# Minibinder design against a Daphnia reelin domain-containing protein

The target was a reelin domain-containing protein from Daphnia, or possibly one domain of it.

Target sequence: MLDSSFALLLMDRIATVHSLVYGTPTENCQSMLPQHDNYLPQWMDPSPYNLSASIILDSTSNSSDQYNVTLIAERRRTFKGFFIQARSLTDHKIIGSFDPVKDPDVAKLIDCPGGTQIQVSDLQNAATHVINYPKSVVNFVWKPPANFEGKFYFEATVVAEYKVFWTGIETPPFNITKTGQ

Starting binder sequence: MVDRNKISSYQMLRVYDARKDKFTPKQKKLKEDLLKTKEGGYFSFRELNKFFRKNFPEFYPKQ

All structures and effects of sequence changes described here were computed, not measured.

## Round 1: p.Arg14Pro

Following p.Arg14Pro, predicted affinity decreased sharply relative to the starting design, which was kept. Arg14, in the binder's first helix, had formed a salt bridge with the target's Glu155 and a hydrogen bond to its Ser31 backbone, despite lying near the target's positively charged Arg87. The variant could not be placed reliably. Proline can make neither bond and also disrupts helices, so either effect could have been responsible.

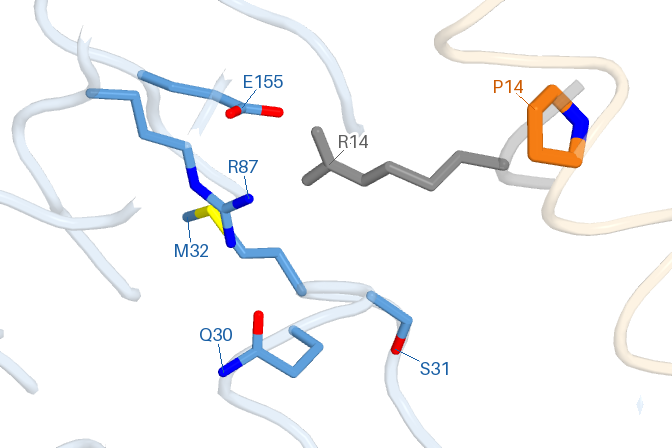
Position 14 with p.Arg14Pro overlaid on the earlier pose, showing the old side chain in gray, the new one in orange, and target residues including Ser31, Arg87 and Glu155 in blue. In every panel, a dashed line is a polar contact in that particular model; only those that persist from model to model count as bonds in the text.

## Round 2: p.Arg14Pro + p.Arg19Pro + p.Arg53Gln

Following these replacements, the modelled complex showed severely impaired binding, and they were discarded. In the binder's first helix, Arg19 had lain against the target's Leu33, Asn38 and Leu40 and hydrogen-bonded to the backbone of that loop. Arg53, in the third helix, had bonded to the target's Gln42. No dependable pose emerged, but since Pro14 alone had the same effect, this said little about the other positions.

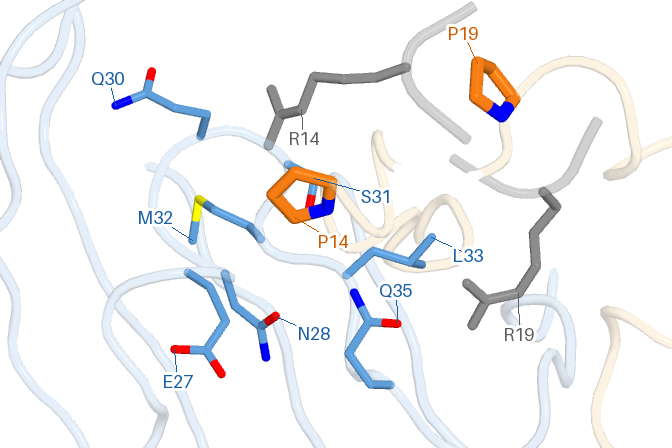
Replacements p.Arg14Pro and p.Arg19Pro overlaid on the earlier pose, near target Ser31, Met32 and Leu33.

## Round 3: p.Arg14Tyr + p.Phe56Val + p.Phe59Trp

With these introduced, predicted affinity fell steeply, so the starting design stayed. Phe56 and Phe59, in the binder's C-terminal loop, had both covered the target's Leu40, with Phe59 adding a backbone-to-backbone hydrogen bond. The variant's position was uncertain. Tyrosine cannot form arginine's salt bridge, but shrinking one phenylalanine and enlarging the other may also have spoiled the fit.

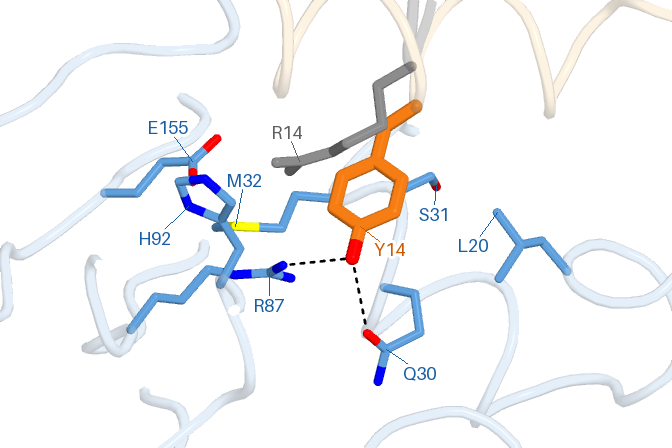
Replacement p.Arg14Tyr, with target Ser31, Arg87, His92 and Glu155.

## Round 4: p.Leu13Glu + p.Phe45Leu

This variant gave a gain in predicted affinity and became the best design so far. Position 13, in the binder's first helix, had no persistent target contact before or after. In the third helix, Leu45 kept phenylalanine's contacts with the target's Trp43, Met44 and Asp45 and also reached Ser47. Leucine may have fitted this loop better, or glutamate may have suited an exposed site; the two were not tested separately.

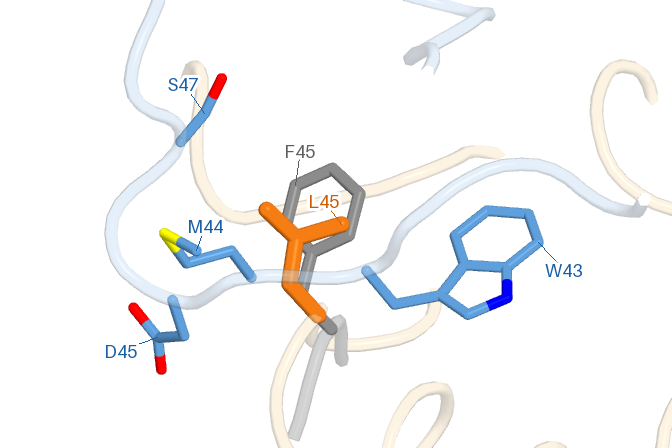
Replacement p.Phe45Leu beside target Trp43, Met44, Asp45 and Ser47.

## Round 5: p.Ile7Leu + p.Arg14His

Once these were introduced, the predicted interaction weakened greatly, and neither was retained. Ile7, in a binder strand, had touched the target's Trp43 and Gly168, while Arg14 still bonded to the target's Ser31 and Glu155. The variant had no trustworthy pose. Histidine, shorter and mostly uncharged, was probably a poor substitute for arginine, although Leu7 may have contributed.

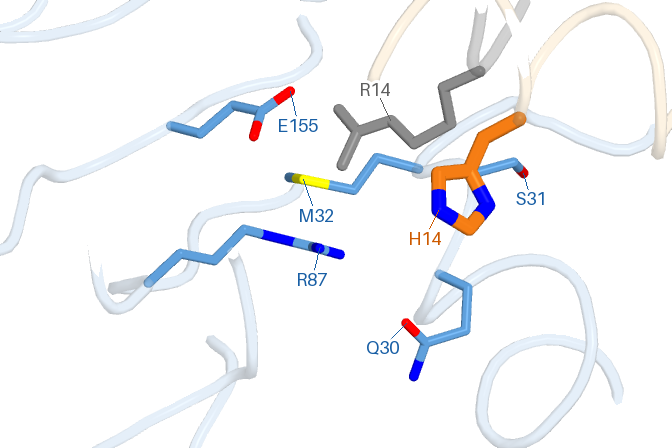
Replacement p.Arg14His, with target Ser31, Met32, Arg87 and Glu155.

## Round 6: p.Arg4Lys

Predicted affinity was roughly maintained following p.Arg4Lys, leaving the best design so far unchanged. In the binder's N-terminal loop, lysine preserved arginine's salt bridge to the target's Glu74 and its hydrogen bond to the Ser47 backbone, and added a bond to Asn50. Elsewhere, the binder's Arg53 and Tyr60 lost hydrogen bonds. The two positive side chains appeared about equivalent here.

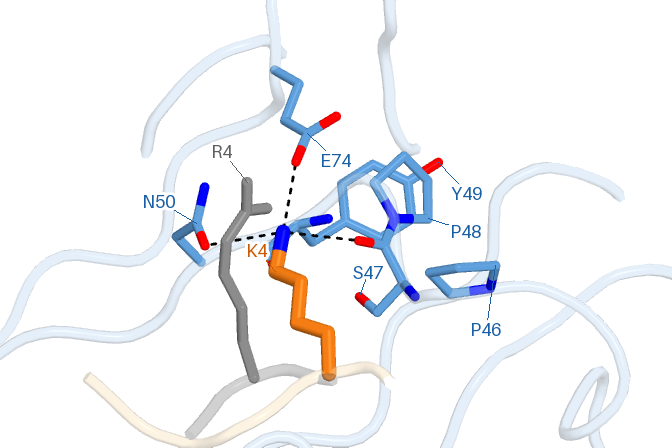
Replacement p.Arg4Lys near target Ser47, Asn50 and Glu74.

## Round 7: p.Val2Ile

Following p.Val2Ile, the modelled complex showed essentially unchanged binding, and valine was kept. Near the binder's N-terminus, Val2 had rested on the target's Glu170, Thr171 and Pro172. Isoleucine only grazed these and Pro173, suggesting that a snug fit at this edge mattered little.

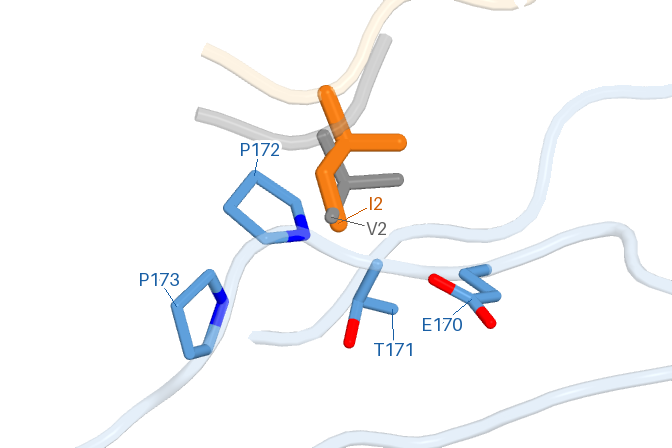
Replacement p.Val2Ile beside target Glu170, Thr171, Pro172 and Pro173.

## Round 8: p.Met12Leu

With p.Met12Leu introduced, predicted affinity rose, and the replacement was carried forward. Both side chains, projecting from the binder's first helix, touched the target's Trp43, so the contacts did not explain the gain. Leucine is less flexible than methionine and may have offered the indole ring a better-defined hydrophobic surface.

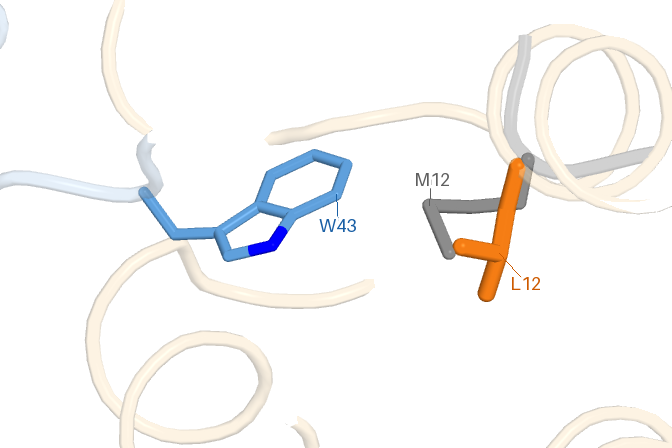
Replacement p.Met12Leu against target Trp43.

## Round 9: p.Asn5His + p.Leu45Asp + p.Tyr60Leu

This combination gave a large loss in predicted affinity and was dropped. In the binder's N-terminal loop, His5 still touched the target's Pro46 but lacked asparagine's hydrogen bond to the Ser47 backbone. The binder's Asp45 kept only Met44 of leucine's target partners. In the C-terminal loop, Leu60 touched the target's Leu40 and Met44 but lost tyrosine's hydrogen bonds to Trp43 and the Pro41 backbone.

A carboxylate near the target's own Asp45 and hydrophobic Trp43 was plausibly unfavorable, though any of the replacements could have hurt.

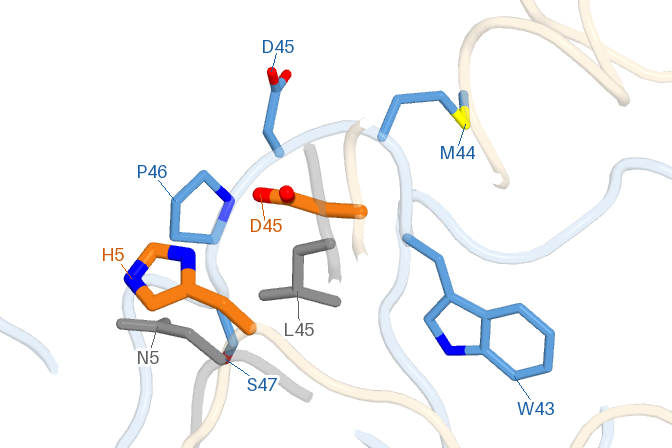
Replacements p.Leu45Asp and p.Asn5His along the target loop from Trp43 to Ser47.

## Round 10: p.Gly41Asp + p.Leu48Met

Once these were introduced, the predicted interaction persisted largely unaltered, and they were not adopted. Binder loop position 41 made no lasting target contact as either residue. In the third helix, Met48 met the target's Trp43 as leucine had, consistent with room for a similarly sized hydrophobic side chain.

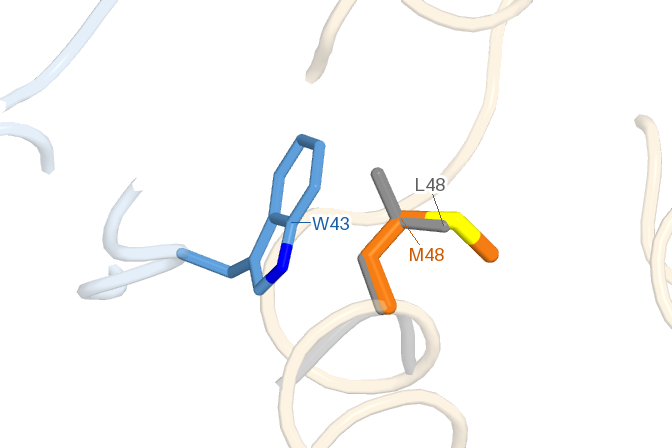
Replacement p.Leu48Met against target Trp43.

## Round 11: p.Gln11Tyr + p.Arg14Ala

Predicted affinity decreased sharply following this pair, which was rejected. In the binder's first helix, Gln11 had hydrogen-bonded to the target's Glu155 and Glu170, whereas tyrosine merely touched Gly168. Ala14 stayed against the target's Ser31 but lost the hydrogen bond and the Glu155 salt bridge. Stripping the partners from these acidic residues probably explained the drop, though the blame could not be divided.

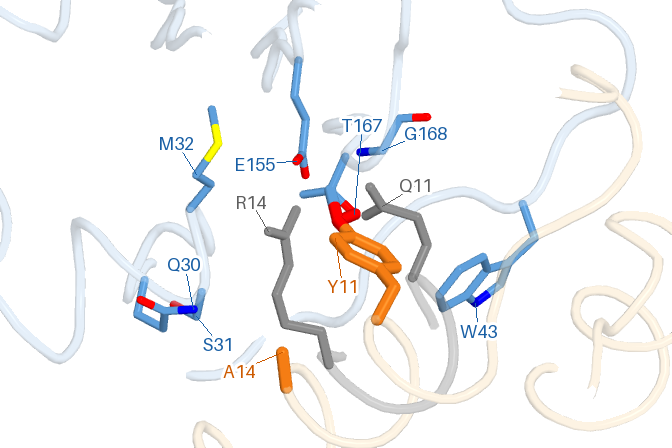
Replacements p.Gln11Tyr and p.Arg14Ala, with target Ser31, Glu155 and Gly168.

## Round 12: p.Tyr10Ile + p.Lys22Glu + p.Arg46Ala

Following these replacements, the modelled complex showed greatly impaired binding, so the best design so far stood. In the binder's first helix, Ile10 still touched the target's His92 and Glu22 still touched its Asn38. In the third helix, Ala46 gave up arginine's salt bridge to the target's Asp45. The binder's Arg14 also lost its bond to the target's Ser31. Removing the aromatic ring, reversing a charge or breaking the salt bridge could each have contributed.

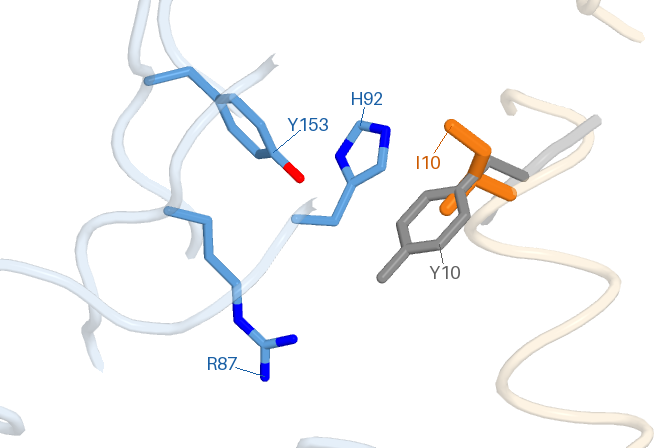
Replacement p.Tyr10Ile near target Arg87, His92 and Tyr153.

## Round 13: p.Arg4Lys + p.Leu12Ile + p.Lys31Tyr

With these introduced, predicted affinity rose, making this the best design so far. The binder's Lys4 kept the bonds to the target's Ser47 and Glu74, hydrogen-bonded to Asn50, and avoided arginine's close approach to the positive Arg75. Binder Ile12 remained against the target's Trp43, which Tyr31 in the second helix now brushed and Val15 contacted again.

Because p.Arg4Lys alone had been neutral in round 6, the surroundings of Trp43 seemed the likelier source of the gain, but no single replacement could be credited.

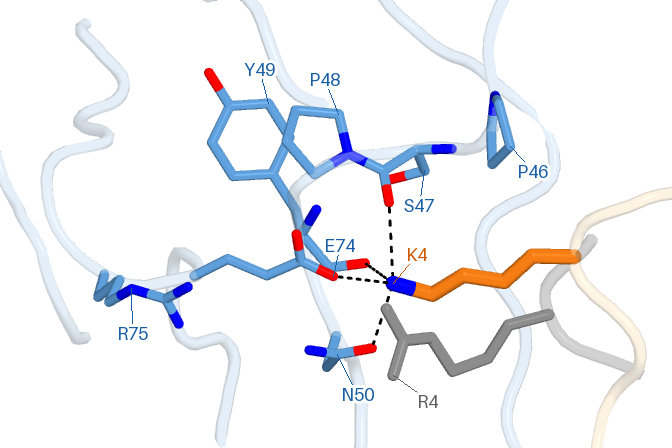
Replacement p.Arg4Lys with target Ser47, Asn50, Glu74 and Arg75.

## Round 14: p.Asn5Asp + p.Tyr31Leu + p.Leu48Tyr

This variant gave a large loss in predicted affinity and was set aside. The binder's Asn5 and Tyr31 had lightly touched the target's Pro46 and Trp43, respectively, and Leu48 had sat against Trp43. None of the new residues held a target contact, and the binder's Phe52 came away from the target's Leu40. Tyrosine may have been too bulky or polar where leucine and methionine had fitted, although it was not tested alone.

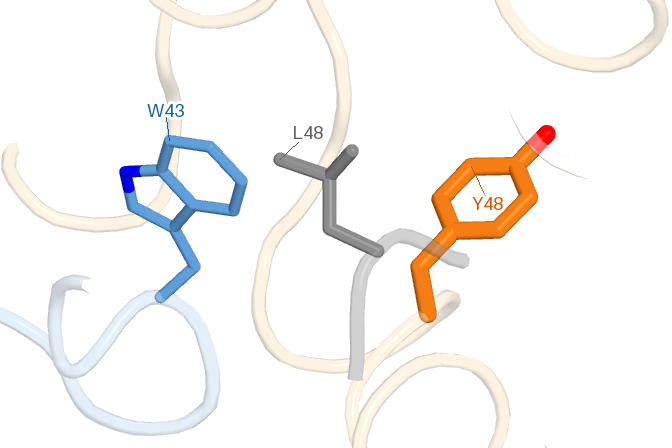
Replacement p.Leu48Tyr near target Trp43.

## Round 15: p.Lys4Gln

Once p.Lys4Gln was introduced, the predicted interaction stayed about the same, and lysine was retained. The binder's Gln4 gave up the salt bridge to the target's Glu74 and the hydrogen bonds to Ser47 and Asn50, bonding instead to the backbones of Leu51 and Glu170. A positive charge therefore seemed dispensable here, perhaps because the new bonds compensated.

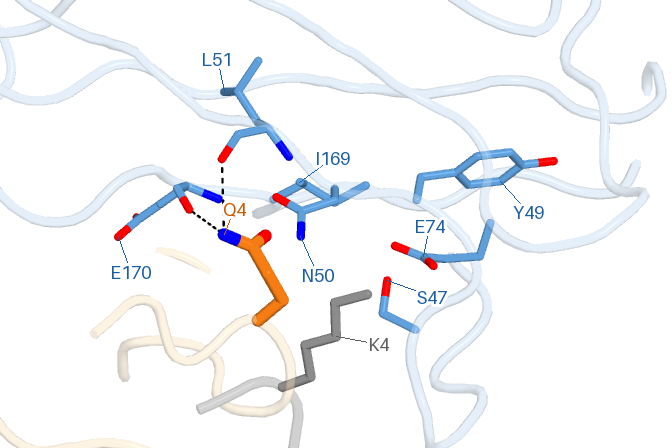
Replacement p.Lys4Gln among target Asn50, Leu51, Glu74 and Glu170.

## Round 16: p.Tyr10Val + p.Pro61Leu

Predicted affinity decreased following this pair, and it was not kept. The binder's Val10 still touched the target's His92, and Leu61 in the C-terminal loop kept proline's contacts with the target's Tyr39 and Lys163. As in round 12, losing Tyr10 coincided with the binder's Arg14 losing its bond to the target's Ser31. The ring may have supported that region, but removing proline could also have loosened the loop, where the binder's Phe56 left the target's Leu40.

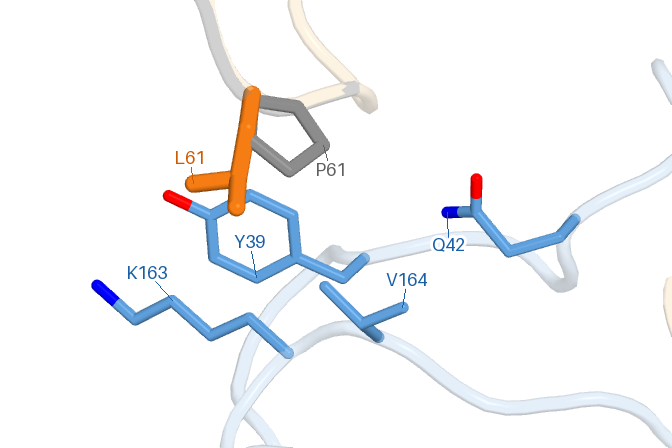
Replacement p.Pro61Leu beside target Tyr39 and Lys163.

## Round 17: p.Ala18His

Following p.Ala18His, the modelled complex showed much the same binding, and alanine stayed. In the binder's first helix, Ala18 had only skimmed the target's Ser31 and Leu33, while histidine settled against Ser31. The site apparently had room for a larger residue without rewarding this one.

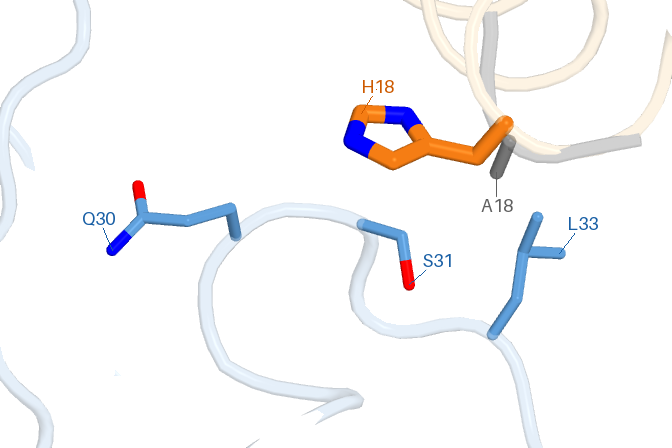
Replacement p.Ala18His near target Gln30, Ser31 and Leu33.

## The final design

The best design overall came from round 13 and differed from the start by p.Arg4Lys + p.Met12Ile + p.Leu13Glu + p.Lys31Tyr + p.Phe45Leu. It was predicted to bind far better than the starting design, with a confidently modelled interface.

Final binder sequence: MVDKNKISSYQIERVYDARKDKFTPKQKKLYEDLLKTKEGGYFSLRELNKFFRKNFPEFYPKQ

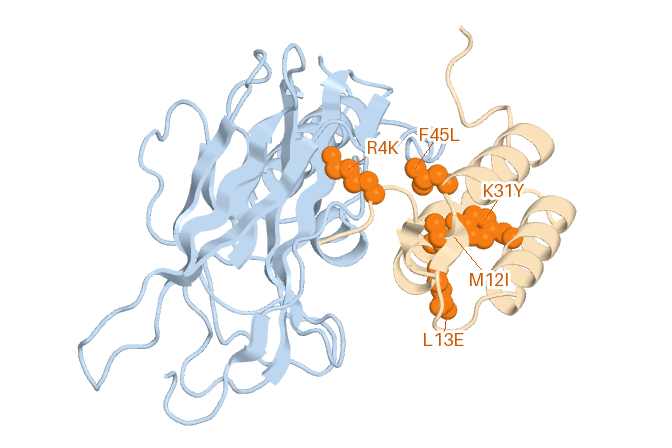
The final complex, with the target in pale blue, the binder in pale orange, and side chains that differ from the start as orange spheres.

## What this target wants from a binder

The predictions favored hydrophobic cover for the target's loop around Leu40 and Trp43. The binder's Ile7, Ile12, Val15, Leu48 and Phe52 surrounded Trp43, with Leu45 just along the loop, while Phe52, Phe56, Phe59 and Tyr60 covered Leu40. Every improvement included a change near Trp43, and medium-sized aliphatic side chains suited positions 12, 45 and 48. Binder Arg19, Phe59 and Tyr60 also hydrogen-bonded to the loop's backbone, though none was tested alone.

They also favored hydrogen-bond donors facing the target's Glu155 and Glu170, supplied by the binder's Gln11 and Arg14. Every variant lacking Arg14 fared far worse, although only proline was tried by itself. Both variants lacking the binder's Tyr10, beside the target's His92, also lost ground. Binder positions 2, 4 and 18 were more forgiving, with position 4 accepting arginine, lysine or glutamine.

The predictions argued against proline at binder position 14 and, on the weaker evidence of combined replacements, against any other substitute for Arg14, aspartate at 45, tyrosine at 48, and giving up Tyr10, Gln11 or Tyr60.